Researcher: The target is a DUF6054 family protein from Streptococcus, possibly just one domain: MDLRAKQLIGNFSATLEEVTALLKEQLEGKLIFESWRTTTDTKVVLLIFEYYYIVSGGAVFSNSESSSLTIMLTQNPDYQTADLVGSGHGGRMFSEIGQNWSHVLDAEKILYRNGFSNYR

The starting design is a 91-residue minibinder: PPSLSDEEVEEIAEEIMEAVDEEEPDDAVYELLKNISKDDVLRIIDELIKRVTNEIIAETLEELREVFSKQPVSRSQLVSALVALLFVDQQ

Predicted starting complex, target first:
């Protein structure tokens, strides 16, 4: 399993609009980009959430960068998919790989509740 | 005026396309872009648009480019978006 990415397939129990609203409501990151595109019979939404790290206790602010969660939802008559990609820059001090994975798992949980499952 | 030659822009775009398969693709792409001007990054995105094969991804990159051209966007945000879109394209 790729620690930075998950791909899910949906069963059409929710629309992309409904899933997007739930992701925006339940994820703790700040939504910084949202783009909808409809082509012939396909709808796509790209969402980018940004997560900031704050060091409690007054230590030097250890990272001015953030981690991000990118979600691409696609729907056509044959399938629904979700691509979840955790990424970020900040070095080993924030355990960046673990943080990226945690954000992906948070989104995956929401998607599982809304008809998505692991793609095979 | 842009500081990179056309050849340098093309080379970096090719390196970014390849970096998606690396163990740490976000770090690899960030290192390629961190010291490059905004104008040159937009040129690199234009080269990426030419190289992707998925029409939906290409159109999404065009929208992302337009947003980035008009707003200050952090380098980390740009890298995250590029890595995610290119990862999906290469599946």
């Amino acid at each position: 399993m790729d620690l930075r990415a998950k791909q899910l397939i949906g069963n059409f129990s929710a629309t992309l609009e409904e899933v997007t609203a739930l992701l925006k409501e339940q994820l703790e990151g700040k939504l910084i980009f949202e783009s909808w595109r409809t082509t012939t019979d396909t709808k796509v939404v790209l969402l980018i959430f940004e997560y900031y790290y704050i060091v409690s206790g007054g230590a030097v602010f250890s990272n001015s960068e953030s981690s991000s969660l990118t979600i691409m939802l696609t729907q056509n008559p044959d399938y629904q998919t979700a691509d979840l990609v955790g990424s970020g820059h900040g070095g080993r001090m924030f355990s960046e790989i673990g943080q990226n994975w945690s954000h992906v798992l948070d989104a995956e949980k929401i998607l599982y509740r809304n008809g998505f499952s692991n793609y095979r | 005026p842009p500081s990179l030659s056309d050849e340098e822009v093309e080379e970096i775009a090719e390196e970014i396309m390849e970096a998606v398969d690396e163990e740490e693709p976000d770090d690899a792409v960030y290192e390629l872009l961190k010291n490059i001007s905004k104008d040159d990054v937009l040129r690199i995105i234009d080269e990426l648009i030419k190289r992707v094969t998925n029409e939906i991804i290409a159109e999404t990159l065009e929208e992302l480019r337009e947003v980035f051209s008009k707003q200050p966007v952090s380098r980390s945000q740009l890298v995250s978006a590029l890595v995610a879109l290119l990862f999906v394209d290469q599946q």

How does it sit?

Modeller: Mainly with helices 4 and 5 across the target's strands. Binder L64 and V67 cover target F33, binder E59 and E63 form salt bridges with target R37, and binder A84 rests against target T70 and V85. All structures and binding changes here are computed, not measured.

Researcher: Does predicted binding rise after E24→D + V67→E in the binder?

Modeller: No, it falls, and no reliable pose emerges. Binder E24 only grazed target R92, whereas V67 lay against target F33. Putting charge beside that aromatic ring is the likelier cause, though neither replacement is isolated.

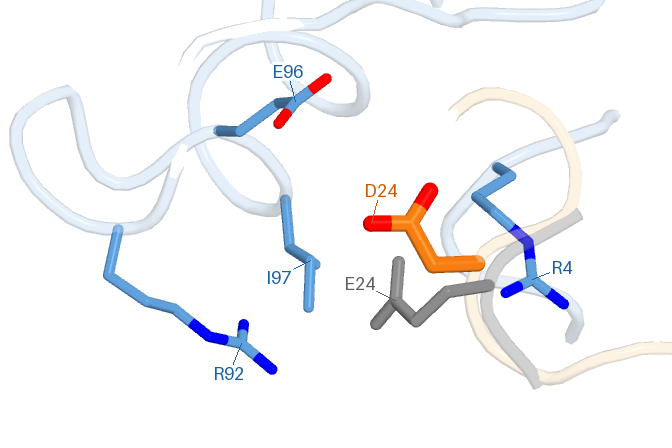
E24→D overlaid on the earlier pose near target R4, R92, E96 and I97, with the old side chain gray, the new orange and target residues blue. Dashes in these pictures mark polar contacts in a single prediction; the description keeps to bonds found in a majority of the models.

Researcher: Does E23→M + E59→L improve predicted affinity?

Modeller: No, it holds steady. Binder position 23 makes no lasting contact either way. Leucine at 59 gives up the salt bridge to target R37, suggesting that this pairing is dispensable. The starting design remains the incumbent.

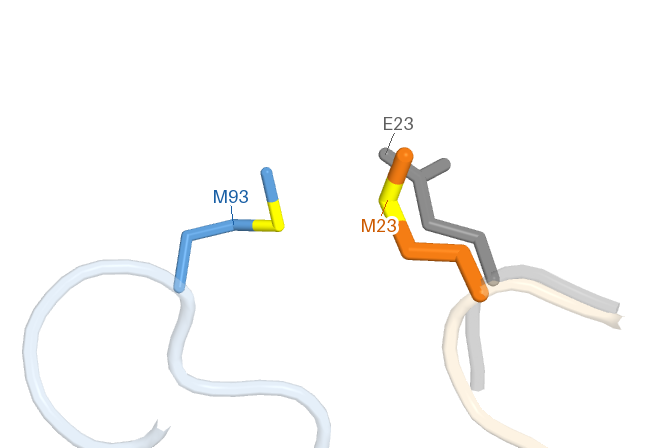
E23→M near target M93, with the old binder overlaid on the new pose.

Researcher: How does L64→M + F87→Y fare against the incumbent?

Modeller: About equally, by prediction. Methionine covers target F33 as leucine did, and tyrosine keeps phenylalanine's contact with target A5. Similar side chains appear to do similar jobs.

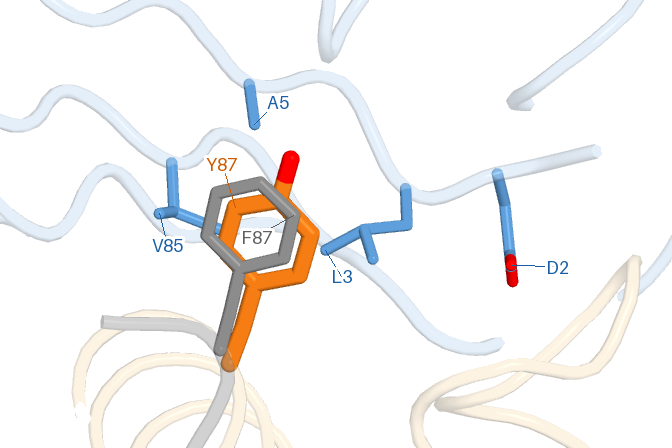
F87→Y beside target D2, L3, A5 and V85.

Researcher: Is the D27→R + V88→F variant predicted to be the better binder?

Modeller: No, comparable. Arginine finds no stable partner. Phenylalanine at 88 reaches beyond target D83 to L46, M72 and V85, but binder I57 loses target M72, so contacts may simply be traded.

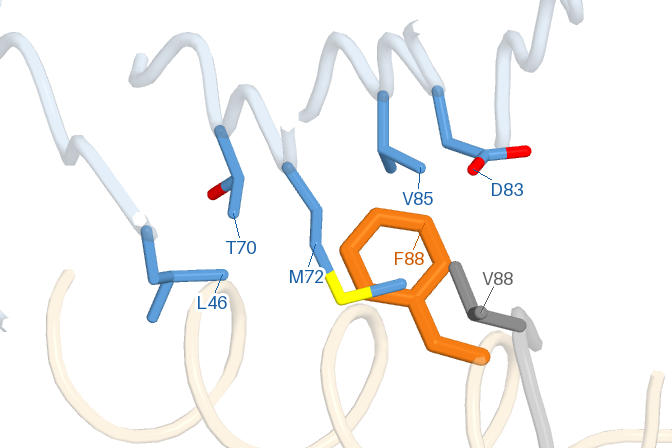
V88→F among target L46, T70, M72, D83 and V85.

Researcher: Does binding rise after V83→T?

Modeller: No, the prediction stays flat. The pose shifts, but neither side chain holds a contact with the target, which probably leaves the added hydroxyl little to do.

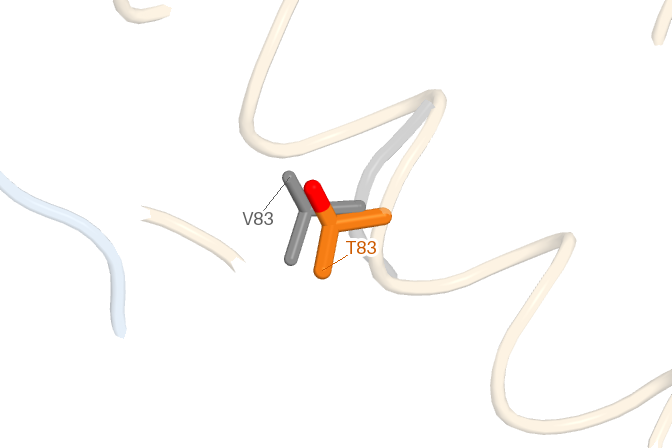
V83→T, with no target residue close enough to draw.

Researcher: Can you tell me whether S76→I + Q77→S improves affinity?

Modeller: Yes, predicted affinity improves, making this the incumbent. Binder S76 scarcely met the target, while isoleucine lies against target M1 and S87. Serine at 77 gives up glutamine's contact with target I32 but still hydrogen-bonds to target E50. The binder also resettles, bringing its I56 against target R37 and T39. Added nonpolar surface and a shorter neighbour may both help.

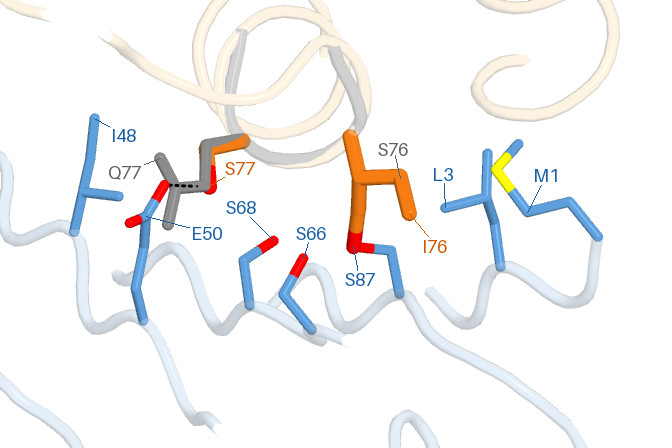
S76→I + Q77→S near target M1, E50, S68 and S87, with the old binder overlaid on the new pose.

Researcher: How does S80→T fare?

Modeller: Far better in the prediction, and it carries forward. In the shifted pose, serine only brushed the sheet. Threonine nestles against target V85 and S87 and hydrogen-bonds to the latter. Its methyl and hydroxyl plausibly suit this partly greasy, partly polar patch. Binder Y30 also gains target M1 and L3, and binder F68 gains target I48.

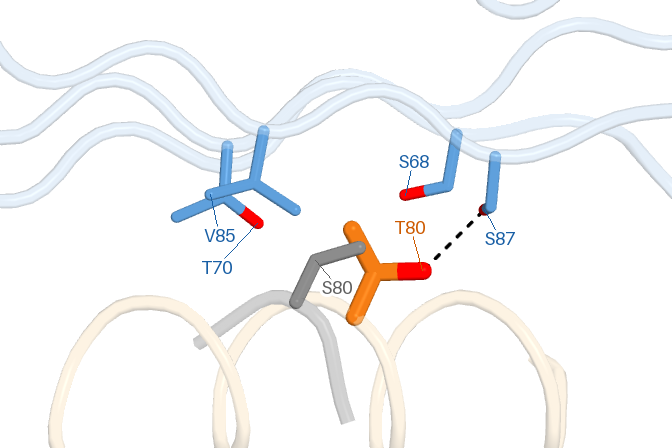
S80→T facing target S68, T70, V85 and S87.

Researcher: Is E59→Y + T80→I predicted to bind better?

Modeller: No, far worse. Tyrosine touches target R37 without a salt bridge. Isoleucine keeps contact with target V85 and S87 but cannot hydrogen-bond, and the new contacts of binder Y30 and F68 disappear. Since leucine at 59 was tolerated earlier, I suspect position 80, although tyrosine's bulk could contribute.

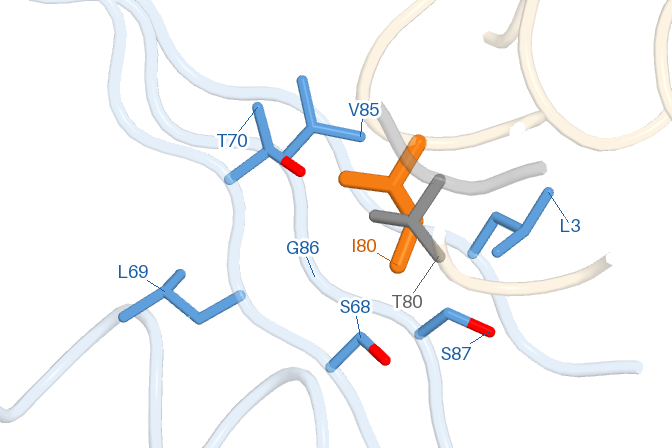
T80→I beside target S68, T70, V85 and S87.

Researcher: Does binding rise after S77→L?

Modeller: No, it is predicted to fall sharply. Serine hydrogen-bonded to target E50 and S68. Leucine touches target I32 and E50 but offers no polar group, and the pose moves. Crowding a carboxylate with hydrocarbon is probably costly.

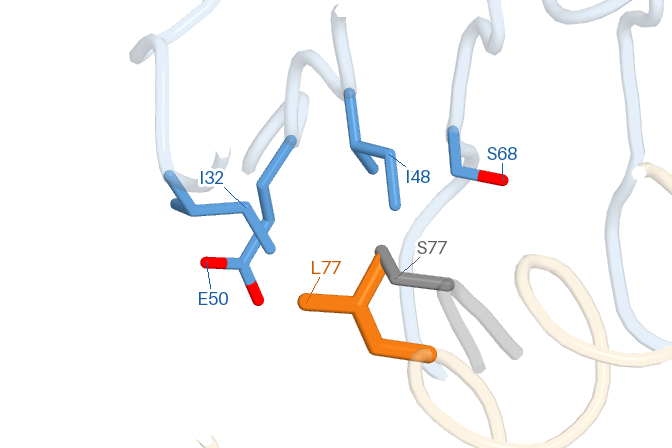
S77→L among target I32, I48, E50 and S68.

Researcher: Does D26→A + T60→F improve affinity?

Modeller: Yes, modelled affinity improves, and both replacements join the incumbent. Binder T60 touched only target L46, whereas phenylalanine spans target S35, R37, V44 and L46. Alanine at 26 loosens aspartate's contact with target L3. The ring's broad coverage seems the likelier contributor, but the two are not separated.

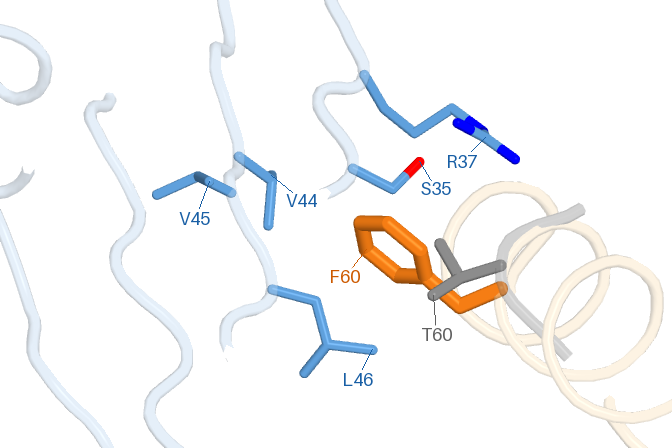
T60→F against target S35, R37, V44, V45 and L46.

Researcher: How does the E22→S + E59→D variant compare?

Modeller: It is expected to fare about equally. Binder position 22 stays clear of the target. The shorter aspartate retains contact with target R37, with a backbone hydrogen bond instead of the salt bridge, again suggesting latitude at 59.

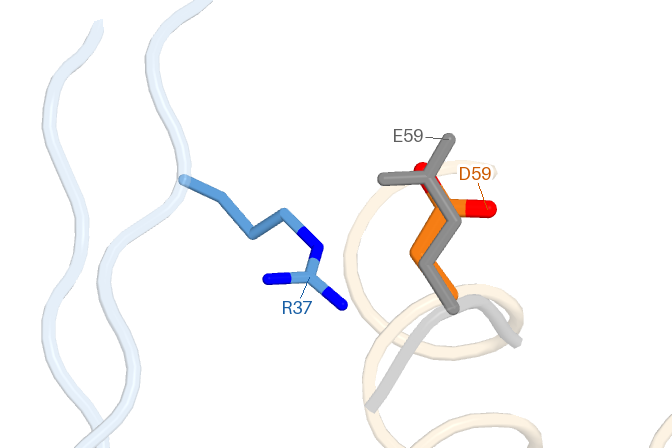
E59→D beside target R37.

Researcher: Is I76→V + A81→S the better binder?

Modeller: No, predicted comparable. Valine exchanges target S87 and G88 for M1 and S67. Serine at 81 still meets target I48, though the backbone hydrogen bond to target T70 goes. These modest changes in size seem to be accommodated.

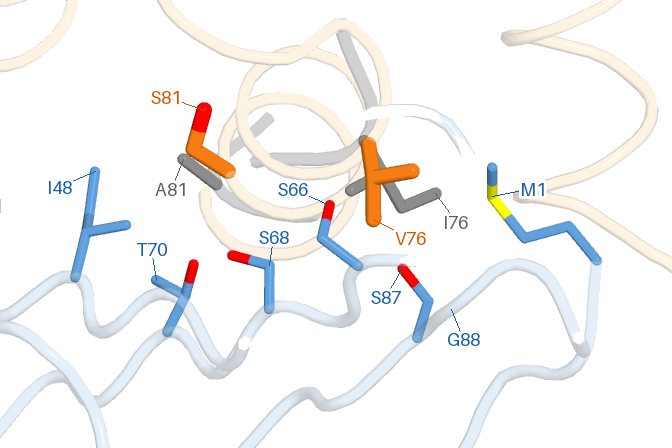
I76→V + A81→S near target M1, I48, S68, T70 and S87.

Researcher: Does predicted binding rise after S77→Q + F87→M?

Modeller: No, it stays flat. Methionine keeps target A5 and adds Q7 and D83. Glutamine loses serine's hydrogen bonds and only skims target E50 and S68. Unless methionine compensates, those bonds look dispensable, and leucine's problem may have been its nonpolar, branched side chain.

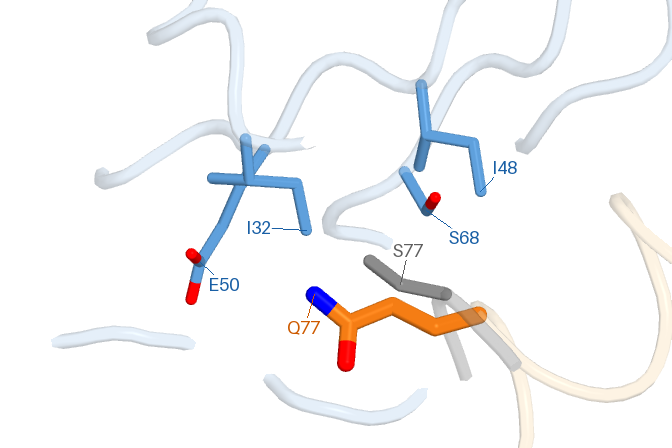
S77→Q near target I32, I48, E50 and S68.

Researcher: Does E59→K + E63→F improve affinity?

Modeller: No, predicted affinity drops steeply. Both salt bridges to target R37 vanish, and lysine puts positive charge beside it. Phenylalanine touches target F33 and S35 but loses glutamate's hydrogen bond to the serine. Removing both acids may be too much, though the replacements cannot be judged separately.

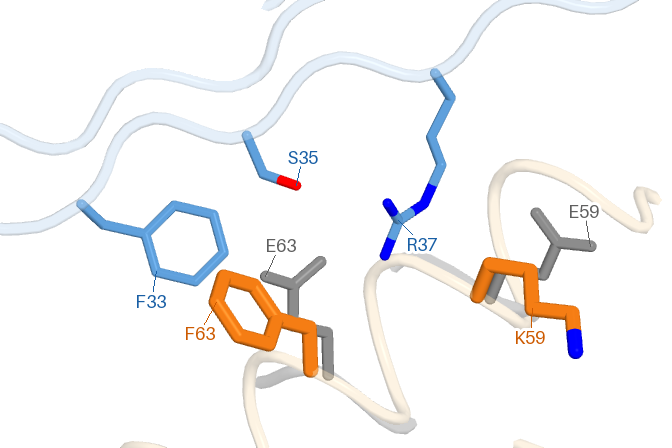
E59→K + E63→F facing target F33, S35 and R37.

Researcher: How does F60→N + S77→T fare?

Modeller: Far worse, as modelled. Asparagine hardly reaches the patch that phenylalanine covered, and binder I57 and L64 lose target M72 and F33. Threonine keeps the hydrogen bond to target E50, though not to S68. That points toward the missing ring, without clearing threonine.

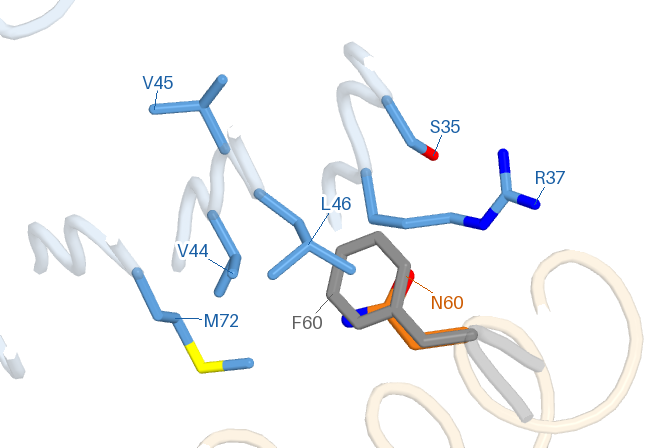
F60→N near target S35, R37, V44, L46 and M72.

Researcher: Is F68→L + R75→L predicted to be better?

Modeller: No, comparable, so the incumbent stands. Leucine at 68 loses phenylalanine's contact with target I48, apparently a minor one, and binder position 75 has no steady partner before or after.

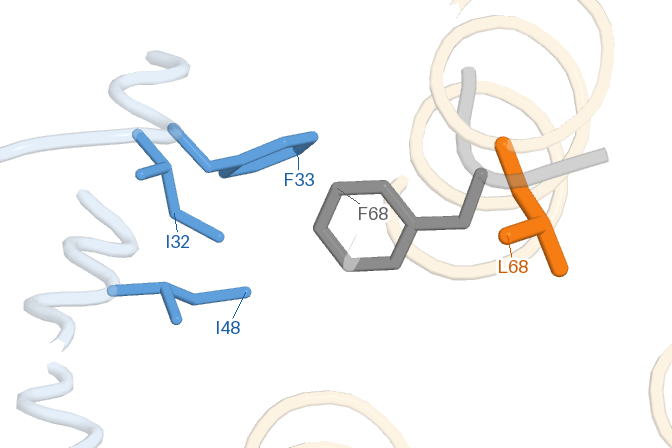
F68→L near target I32, F33 and I48.

Researcher: Which design is best overall?

Modeller: The one carrying D26→A + T60→F + S76→I + Q77→S + S80→T. It is predicted to bind far better than the start, with a confidently modelled interface: PPSLSDEEVEEIAEEIMEAVDEEEPADAVYELLKNISKDDVLRIIDELIKRVTNEIIAEFLEELREVFSKQPVSRISLVTALVALLFVDQQ

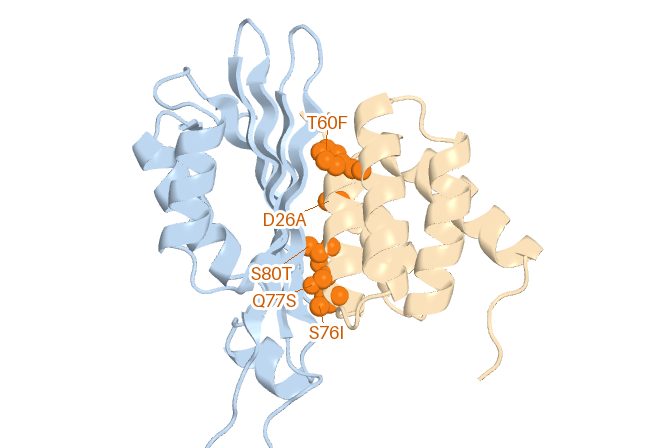
The final complex, with the target pale blue, the binder pale orange and side chains that differ from the start as orange spheres.

Researcher: What does this target want from a binder?

Modeller: The predictions favor nonpolar coverage of its sheet, with polar groups meeting its polar side chains. The clearest preference is threonine at binder 80, against target V85 and S87. Evidence from paired replacements supports phenylalanine at 60 over target V44 and L46, and isoleucine or valine at 76. Binder 77 suits serine or glutamine near target E50. The predictions also favor keeping binder 64 and 67 hydrophobic over target F33, and glutamate at 63 facing target S35 and R37.

Leucine at binder 77 is the clearest thing to avoid. Charge at 67, isoleucine at 80, asparagine at 60 and replacing both acids facing target R37 are also suspect, though each was part of a paired change.